# A two-helix minibinder against ribosome-binding factor A

The surface that the binder covers on ribosome-binding factor A, here from the Bacteroidota/Chlorobiota group, runs along a helix in the C-terminal part of the target and onto the neighbouring β-sheet. The binder, 76 residues long, lays two helices across it.

Target sequence: MSIRTERVAALLKSDIGGILQMEYQHDAMLTVTTVRVSPDLMQAHVYLSIFSNQDNNTEIFEFIREKTPEIRKKLASRIRHQVRRIPEIHFHLDDTAEYVEKIDALFRKIHDENKDAGDRDQGSEDSGSEDKGSS

Starting binder: DEEDTYGGMTWEEFRARAKALAAELERVLESGRPPSPARYRRLERDTREIIFLFRPFARIFKRRHERWLRRLRRQQ

Predicted structure:
Amino acid sequence: MSIRTERVAALLKSDIGGILQMEYQHDAMLTVTTVRVSPDLMQAHVYLSIFSNQDNNTEIFEFIREKTPEIRKKLASRIRHQVRRIPEIHFHLDDTAEYVEKIDALFRKIHDENKDAGDRDQGSEDSGSEDKGSS
Amino acid sequence: DEEDTYGGMTWEEFRARAKALAAELERVLESGRPPSPARYRRLERDTREIIFLFRPFARIFKRRHERWLRRLRRQQ
Repeated sequence: MSIRTERVAALLKSDIGGILQMEYQHDAMLTVTTVRVSPDLMQAHVYLSIFSNQDNNTEIFEFIREKTPEIRKKLASRIRHQVRRIPEIHFHLDDTAEYVEKIDALFRKIHDENKDAGDRDQGSEDSGSEDKGSS
Repeated sequence: DEEDTYGGMTWEEFRARAKALAAELERVLESGRPPSPARYRRLERDTREIIFLFRPFARIFKRRHERWLRRLRRQQ
């Protein structure tokens, strides 16, 4: 990626992130995780991570997609003197947070099952409580 | 945009690692057998690391948990 595309991507990440934080965060936290700009600077792909109270990230994401023209207008008024033309904005959902939540839940199940197995299997006598210490 | 590193990983590497860990945890549960002590300790360590590296969102995760608890209370 060229230095110009990287600088435009950083500008868009910062300004779109600010717009979303100030005007489009209702009951969810919206974070821009990555911006990729086409080599001709005409298209920007903006990846959003959404943390919602209701696990309705797809519905919130669709709302943001519907607001793309409004978000682009606000972006244009903030950066029109820093770029020659405001790129088309394409939002994409970043579902990494869902995987982190899933990992926590899955390991908790394994922990609970491992406790049952440990209680039955007293053969591993060594050791006082090999629990992880602290935080 | 390099400030998106997570313990020396890019965001893409972090995401791939989270997906791989989730898949391994699912396989352990599906096997019906408890993991060995060494495997359990590794899984515990990897789980804690993923959650820690995702820490900027930890406040929201806590808030979702608290709202879930309030919903249970309101629904009887």

All structures and effects on binding described here are computed estimates, and none has been measured. A script chooses the edits, and each variant is built on the running best and compared with it. Target residues are marked as such, and all others belong to the binder.

## The two ends of the first helix

The E12V/R15Y variant is predicted to be affinity-neutral, and the starting design remains the running best. Both edits lie early in the first helix. V12 gives up a salt bridge to target R36, while Y15 replaces the bridge to target D95 with a hydrogen bond and lies against target T96 and Y99. The binder also shifts, bringing A22 to target Y99 and W68 to target M29. The added packing may offset the lost charge pairs.

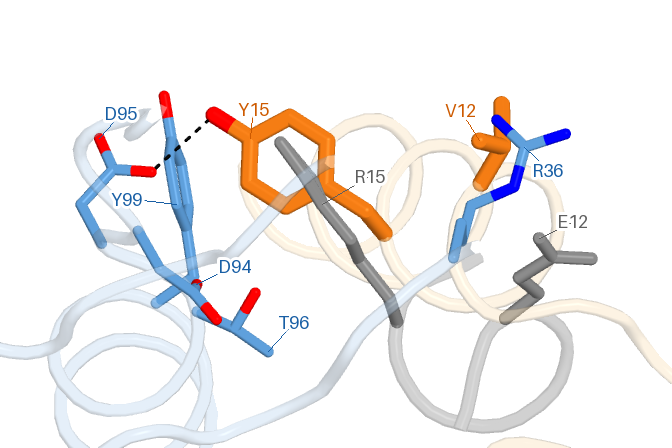
E12V/R15Y near target R36, D95, T96 and Y99, with old side chains in gray, new ones in orange and target residues in blue. Dashes in these pictures mark polar contacts in a single prediction; only those that persist from model to model count as bonds in the text.

P34L/E44K is modelled as about as good a binder as the running best, and is not kept. In the loop between the helices, P34 only grazes target N114, whereas L34 reaches target E113 and A117. On the second helix, K44 leans on target F107 as E44 did, so this contact probably uses the aliphatic stem of the side chain more than its charge. The binder moves, adding contacts from F61 to target M29 and W68 to target Q25, without net benefit.

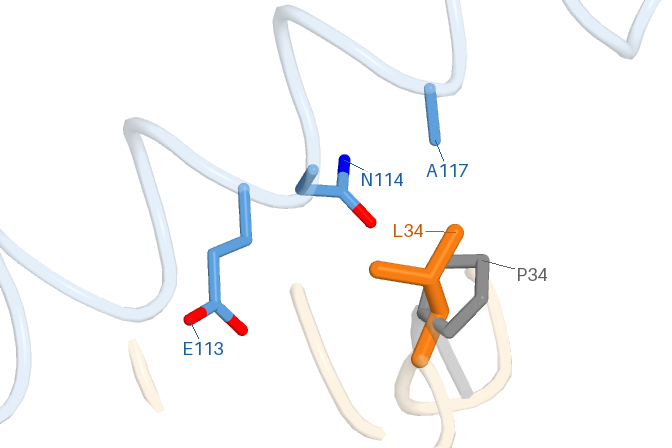
P34L beside target E113, N114 and A117.

## The far half of the second helix

W68E/L72A leaves the predicted hold on the target tighter, and becomes the running best. Neither large hydrophobic residue had a lasting partner on the target. With the binder reseated, E68 meets target Q21 and A72 meets target M22. H65 now hydrogen-bonds to target Q21 and rests on target M29, and A22 reaches target Y99. Removing bulk plausibly lets this end of the helix settle against the target, though the two edits cannot be credited separately.

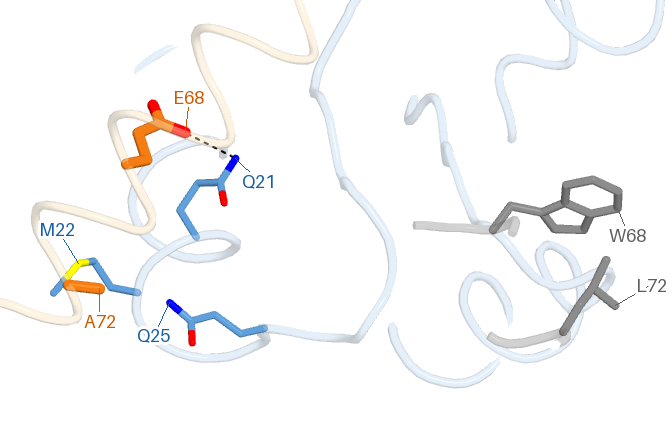
W68E/L72A near target Q21, M22 and Q25, with the old binder laid onto the new pose.

The I51R/F61M variant is expected to be less able to bind, and is set aside. R51 turns a packing contact with target D104 into a salt bridge, which looks favourable. However, F61 by now covers target T31, T33 and F51 on the sheet, and M61 loses target T33. A flexible methionine may cover this flat patch less well than a ring does, although the arginine could carry a cost of its own.

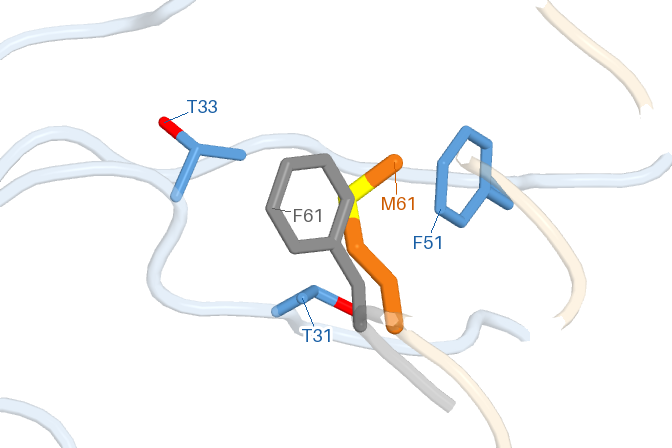
F61M over target T31, T33 and F51, with the old binder superposed on the new pose.

## The sheet and the acidic loop beside it

E2L/R15Y is classed by the prediction as affinity-reducing, and is dropped. L2, in the N-terminal tail, only brushes target K13, where E2 had no regular contact. In the running best R15 pairs with target D94, despite the nearby positive charge of target R36. Y15 trades that pairing for a hydrogen bond to target D95 and a contact with target Y99. As the binder shifts, D4 loses its salt bridge to target K13 and H65 its hydrogen bond to target Q21. R15Y was earlier part of a neutral variant, so its effect may depend on the accompanying edit or the binder's position.

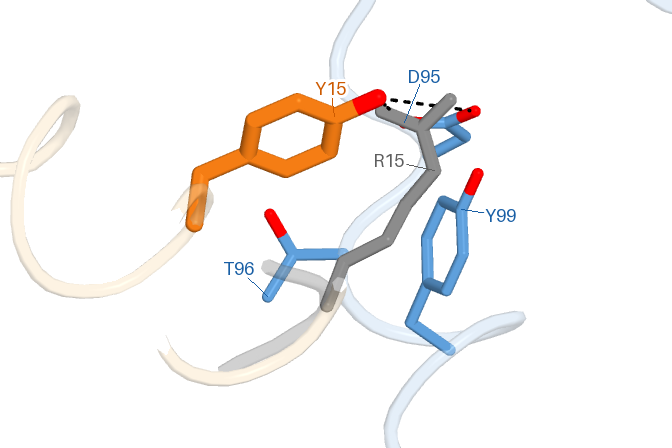
R15Y near target D95, T96 and Y99, with the old binder laid onto the new pose.

F61W/R64Y is computed to be a worse binder than the running best, and is not adopted. W61 spreads to target M29 and S49 and keeps target T31 and F51, but lets go of target T33. Y64 settles on target M29, whereas R64 merely skimmed target T31 and V32. The binder is displaced and the bond from H65 to target Q21 breaks. The larger rings seem to gain surface at the expense of the existing fit.

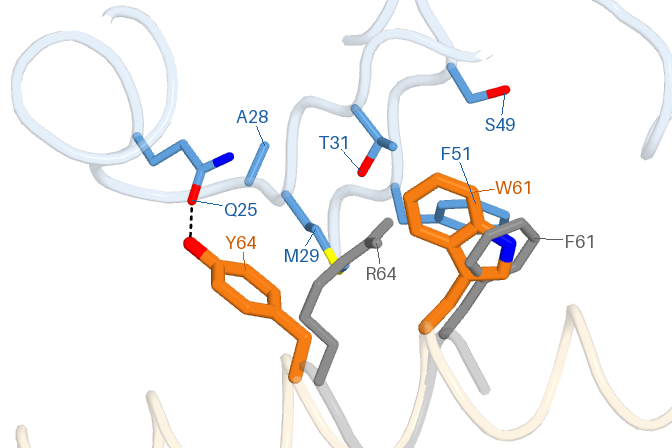
F61W/R64Y near target M29, T31, S49 and F51, with the old binder superposed on the new pose.

R15L/E68M loosens the modelled hold on the target, so the running best stands. L15 still touches target T96 but cannot pair with target D94. M68 leaves target Q21 for target Q25, A28 and M29. In the altered arrangement F54 gains target T96, but A22 parts from target I103 and H65 again loses its bond to target Q21. Either the missing charge pair or the movement of the second helix could be responsible.

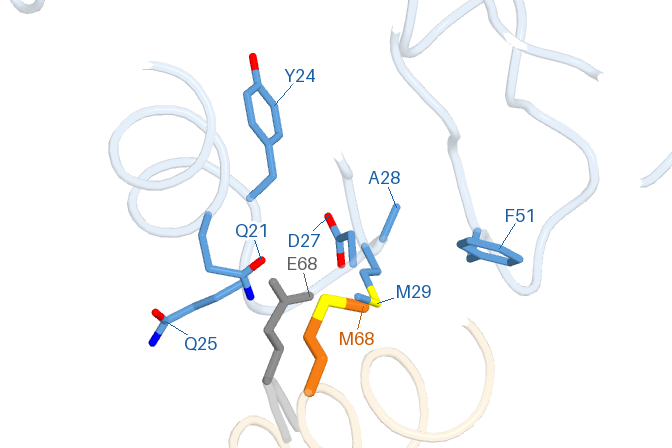
E68M near target Q21, Q25, A28 and M29, with the old binder laid onto the new pose.

The W11F/L29A variant is predicted to leave the binder less able to bind, and is discarded. W11, early in the first helix, lies against target T33, D94 and T96 and hydrogen-bonds to target D94. Phenylalanine lacks the indole NH and keeps only the threonine contacts. At the other end of the helix, A29 retains target I110 but falls short of target L106 and K109. Both edits remove contacts, and either may contribute.

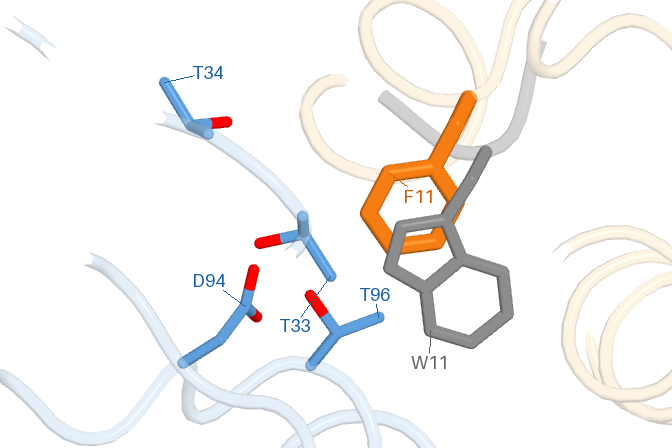
W11F among target T33, T34, D94 and T96.

The predicted class of F54M/Q75M is affinity-neutral, and the running best is unchanged. Midway along the second helix, F54 touches target A97 and V100, of which M54 keeps only the valine. Near the C-terminus, M75 gives up the faint contact of Q75 with target M22. An aromatic ring therefore appears dispensable at position 54.

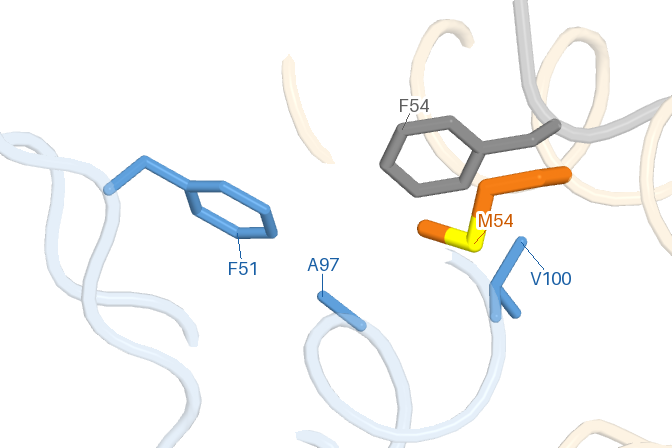
F54M near target F51, A97 and V100.

## The long target helix and the interface rim

L29Y/I50D is expected to be a worse binder than the running best, and is not retained. Y29 keeps the leucine's partners and adds target E113. D50, by contrast, withdraws from target V100 and places a carboxylate beside a hydrophobic surface, where shedding water is costly. The binder shifts so that F57 and R64 gain contacts on the sheet, while E26 loses target L106, F61 loses target T33 and H65 loses its bond to target Q21. The aspartate is the likelier cause, although it is not tested alone.

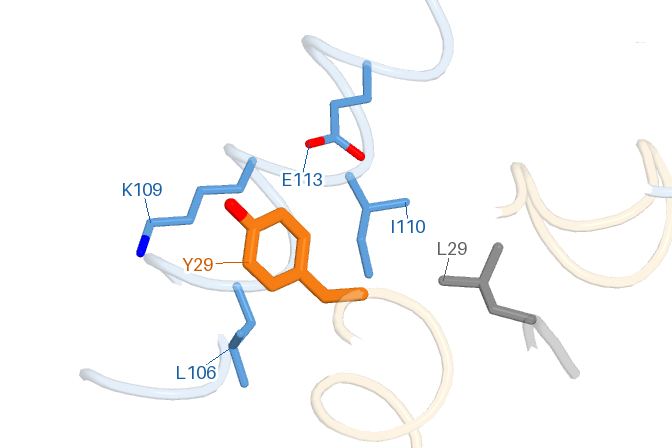
L29Y beside target L106, K109, I110 and E113, with the old binder superposed on the new pose.

K19Y/F54M makes the computed hold on the target tighter, and is carried forward as the running best. Y19, on the first helix, keeps the lysine's contact with target Y99 and adds a hydrogen bond to target D95. M54 this time reaches target F51 as well as target A97 and V100. Since F54M was neutral alongside Q75M, the tyrosine is a plausible source of the gain, but the better-seated methionine may share in it.

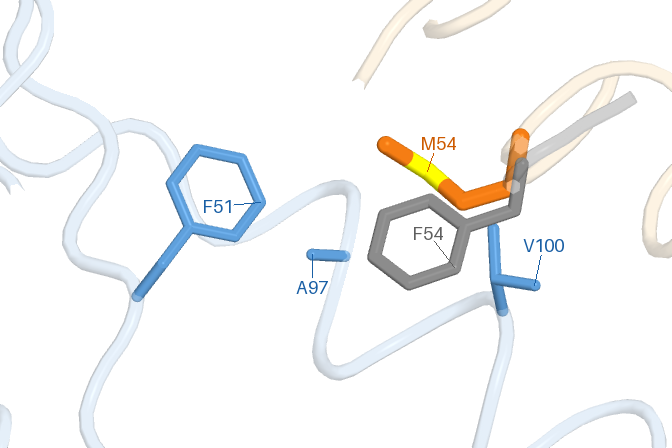
F54M between target F51, A97 and V100.

The L29N/R71A variant is thought, from the model, to be just as able to bind, and is not taken up. N29 still touches target K109 and I110, and exchanges packing against target L106 for a hydrogen bond to its backbone. A71 loses only a marginal contact with target S14. Elsewhere E26 lies closer against target K102, and M54 slips off target F51. Position 29 can apparently be polar if it still engages the target helix.

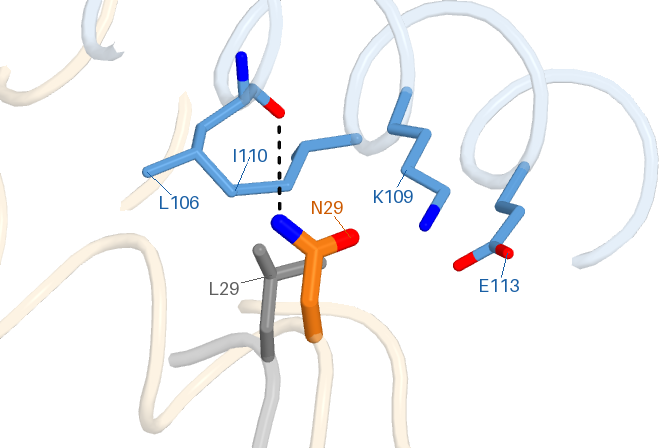
L29N beside target L106, K109, I110 and E113.

E26Y/E68R falls in the affinity-neutral class of predictions, leaving the running best in place. Y26 stays against target L106 but forfeits the salt bridge to target K102. E68 now rests on target G17, and R68 touches both that residue and target Q21, while R64 loses a hydrogen bond to the backbone of target V32. Unless the effects cancel, neither the bridge nor a negative charge at position 68 seems essential.

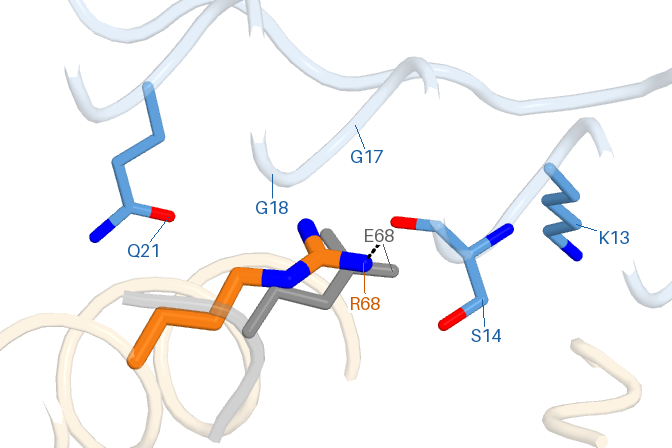
E68R near target K13, G17 and Q21.

## The hydrophobic centre and its borders

M54F/F61D is predicted to be a far worse binder than the running best, and is rejected. F54 keeps target A97 and V100 but misses target F51. D61 abandons the whole patch formed by target T31, T33 and F51. The binder moves, and although I60 reaches target F51, the hydrogen bonds from R64 to target V32 and H65 to target Q21 disappear. Earlier running bests carried F54, so most of this large loss probably comes from replacing the ring at position 61 with a short, charged side chain.

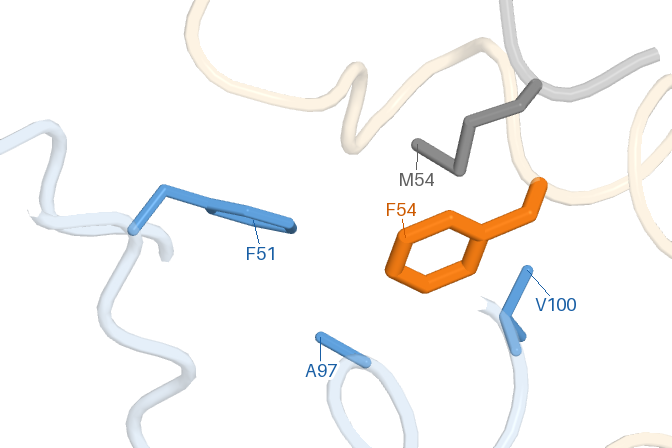
M54F near target F51, A97 and V100.

E44M/I51N leaves the modelled hold about as it was, and is not carried forward. M44 lies against target F107, as glutamate and lysine both do. N51 replaces packing against target D104 with a hydrogen bond to it. Both positions appear tolerant, and the acceptance of a polar residue at 51 is consistent with its facing an aspartate.

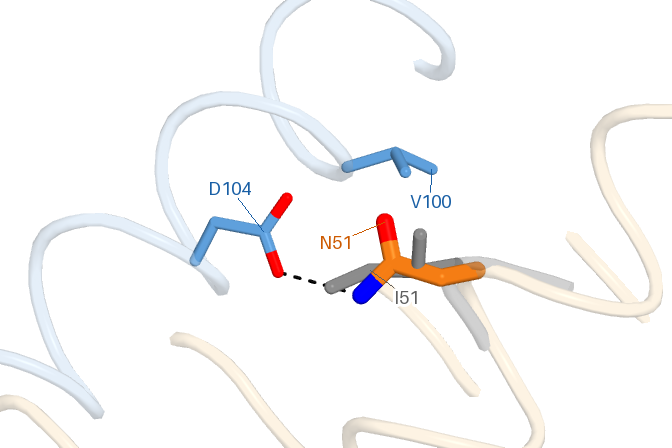
I51N beside target V100 and D104.

The W11F/I50R variant is expected to be far less able to bind, and the running best is kept. F11 touches the same residues as the tryptophan but cannot hydrogen-bond to target D94. R50, like D50 before it, scarcely reaches target V100. A22 loses target I103 and M54 loses target F51, while P34 gains only a peripheral contact with target A117. Charge of either sign seems ill suited to position 50, although W11F may account for part of the drop.

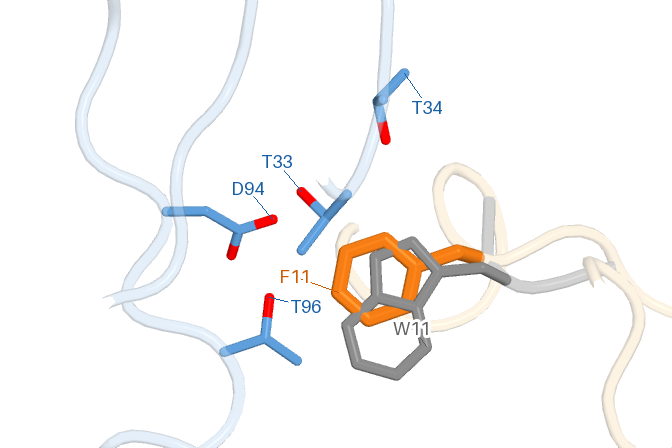
W11F near target T33, T34, D94 and T96.

D4N/E68W is classed as affinity-reducing in the prediction, and is set aside. Neutralising D4 removes the tail's salt bridge to target K13. W68 makes more extensive contact than the glutamate, lying against target G18, Q21 and M22 and hydrogen-bonding to the glutamine. Those contacts do not explain a decline, which casts suspicion on the lost bridge, though the tryptophan is not ruled out.

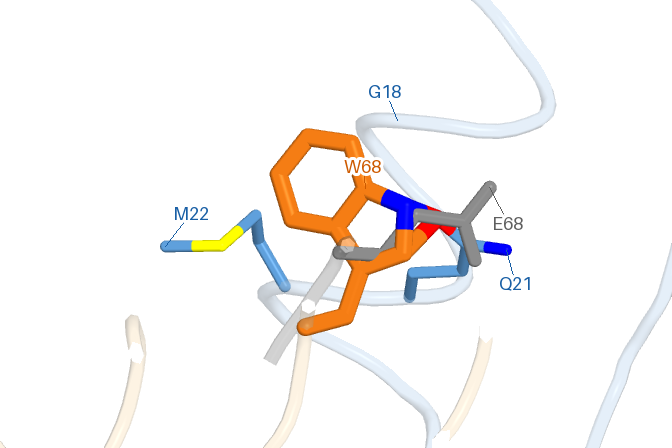
E68W near target G18, Q21 and M22, with the old binder laid onto the new pose.

W11K/H65W is computed to be a much worse binder than the running best, and is dropped. K11 forms a salt bridge with target D94 but no longer covers target T33 and T96. W65 leaves target Q21 and M29 for target F51, S52 and N53. The binder is repositioned, with R64 gaining target M29 while D4 loses target K13, M54 loses target F51 and F61 loses target T33. A new charge pair appears to be poor compensation for disturbing both helices.

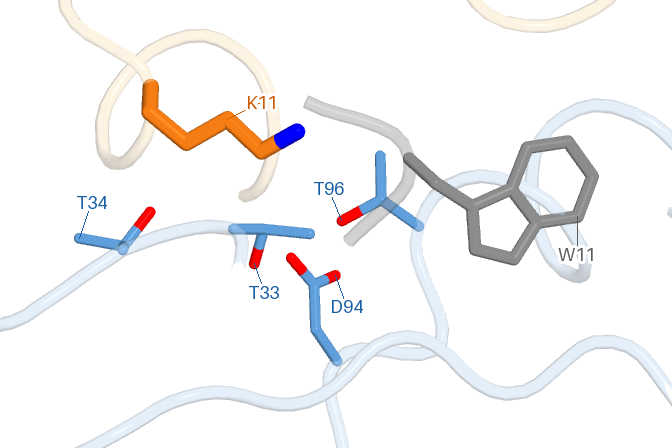
W11K near target T33, D94 and T96, with the old binder superposed on the new pose.

A18V/P56Q tightens the predicted hold on the target, and becomes the running best. A18, in the middle of the first helix, only just reaches target T96 and I103. Valine fills the space between target T96, Y99, V100 and I103, a natural setting for a small branched hydrophobe. Position 56 has no lasting target contact before or after. The contacts thus point to V18, but removing a proline may also steady the second helix.

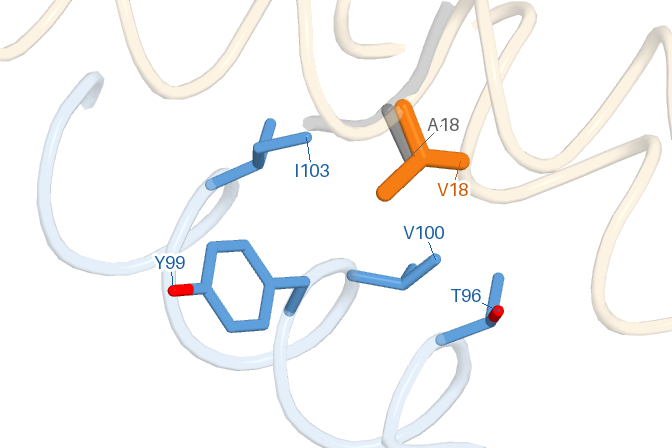
A18V among target T96, Y99, V100 and I103.

## The assembled interface

This variant is the best overall, carrying A18V, K19Y, F54M, P56Q, W68E and L72A. It is predicted to bind far better than the starting design, and its interface is modelled with confidence. H65 now hydrogen-bonds to target Q25 while still lying against target Q21 and M29.

Final binder: DEEDTYGGMTWEEFRARVYALAAELERVLESGRPPSPARYRRLERDTREIIFLMRQFARIFKRRHERELRRARRQQ

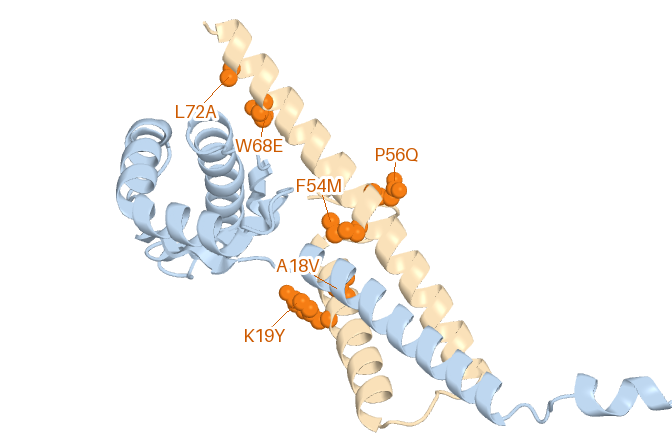
The whole final complex, with the target in pale blue, the binder in pale orange and the side chains that differ from the start as orange spheres.

## What the target asks of a binder

The predictions favour continuous hydrophobic cover along target T96, Y99, V100, I103, L106, F107 and I110. F14, V18, L21, A22, L25, Y40, L43, T47, I50 and M54 supply much of it, though several are never varied and their role is inferred from contacts alone. A small branched residue suits position 18, and an uncharged hydrophobe suits position 50.

Around the sheet and acidic loop, the favoured side chains are phenylalanine at 61, over target T31, T33 and F51, and tryptophan at 11, which combines packing with a hydrogen bond to target D94. Every variant that alters either is predicted to bind worse, always with a second edit present. Tyrosine at 19 similarly joins packing against target Y99 to a bond with target D95. The predictions also support keeping D4 opposite target K13, R15 opposite target D94 and H65 near target Q21, with a polar residue at 68 and a small one at 72.

Positions 26, 29, 44 and 51 each accept a change of chemistry in at least one variant. The edits to avoid, according to the predictions, are those that put charge at 50 or 61, trade the ring at 11 for a salt bridge, or add bulk around 61 to 65 that unseats the second helix.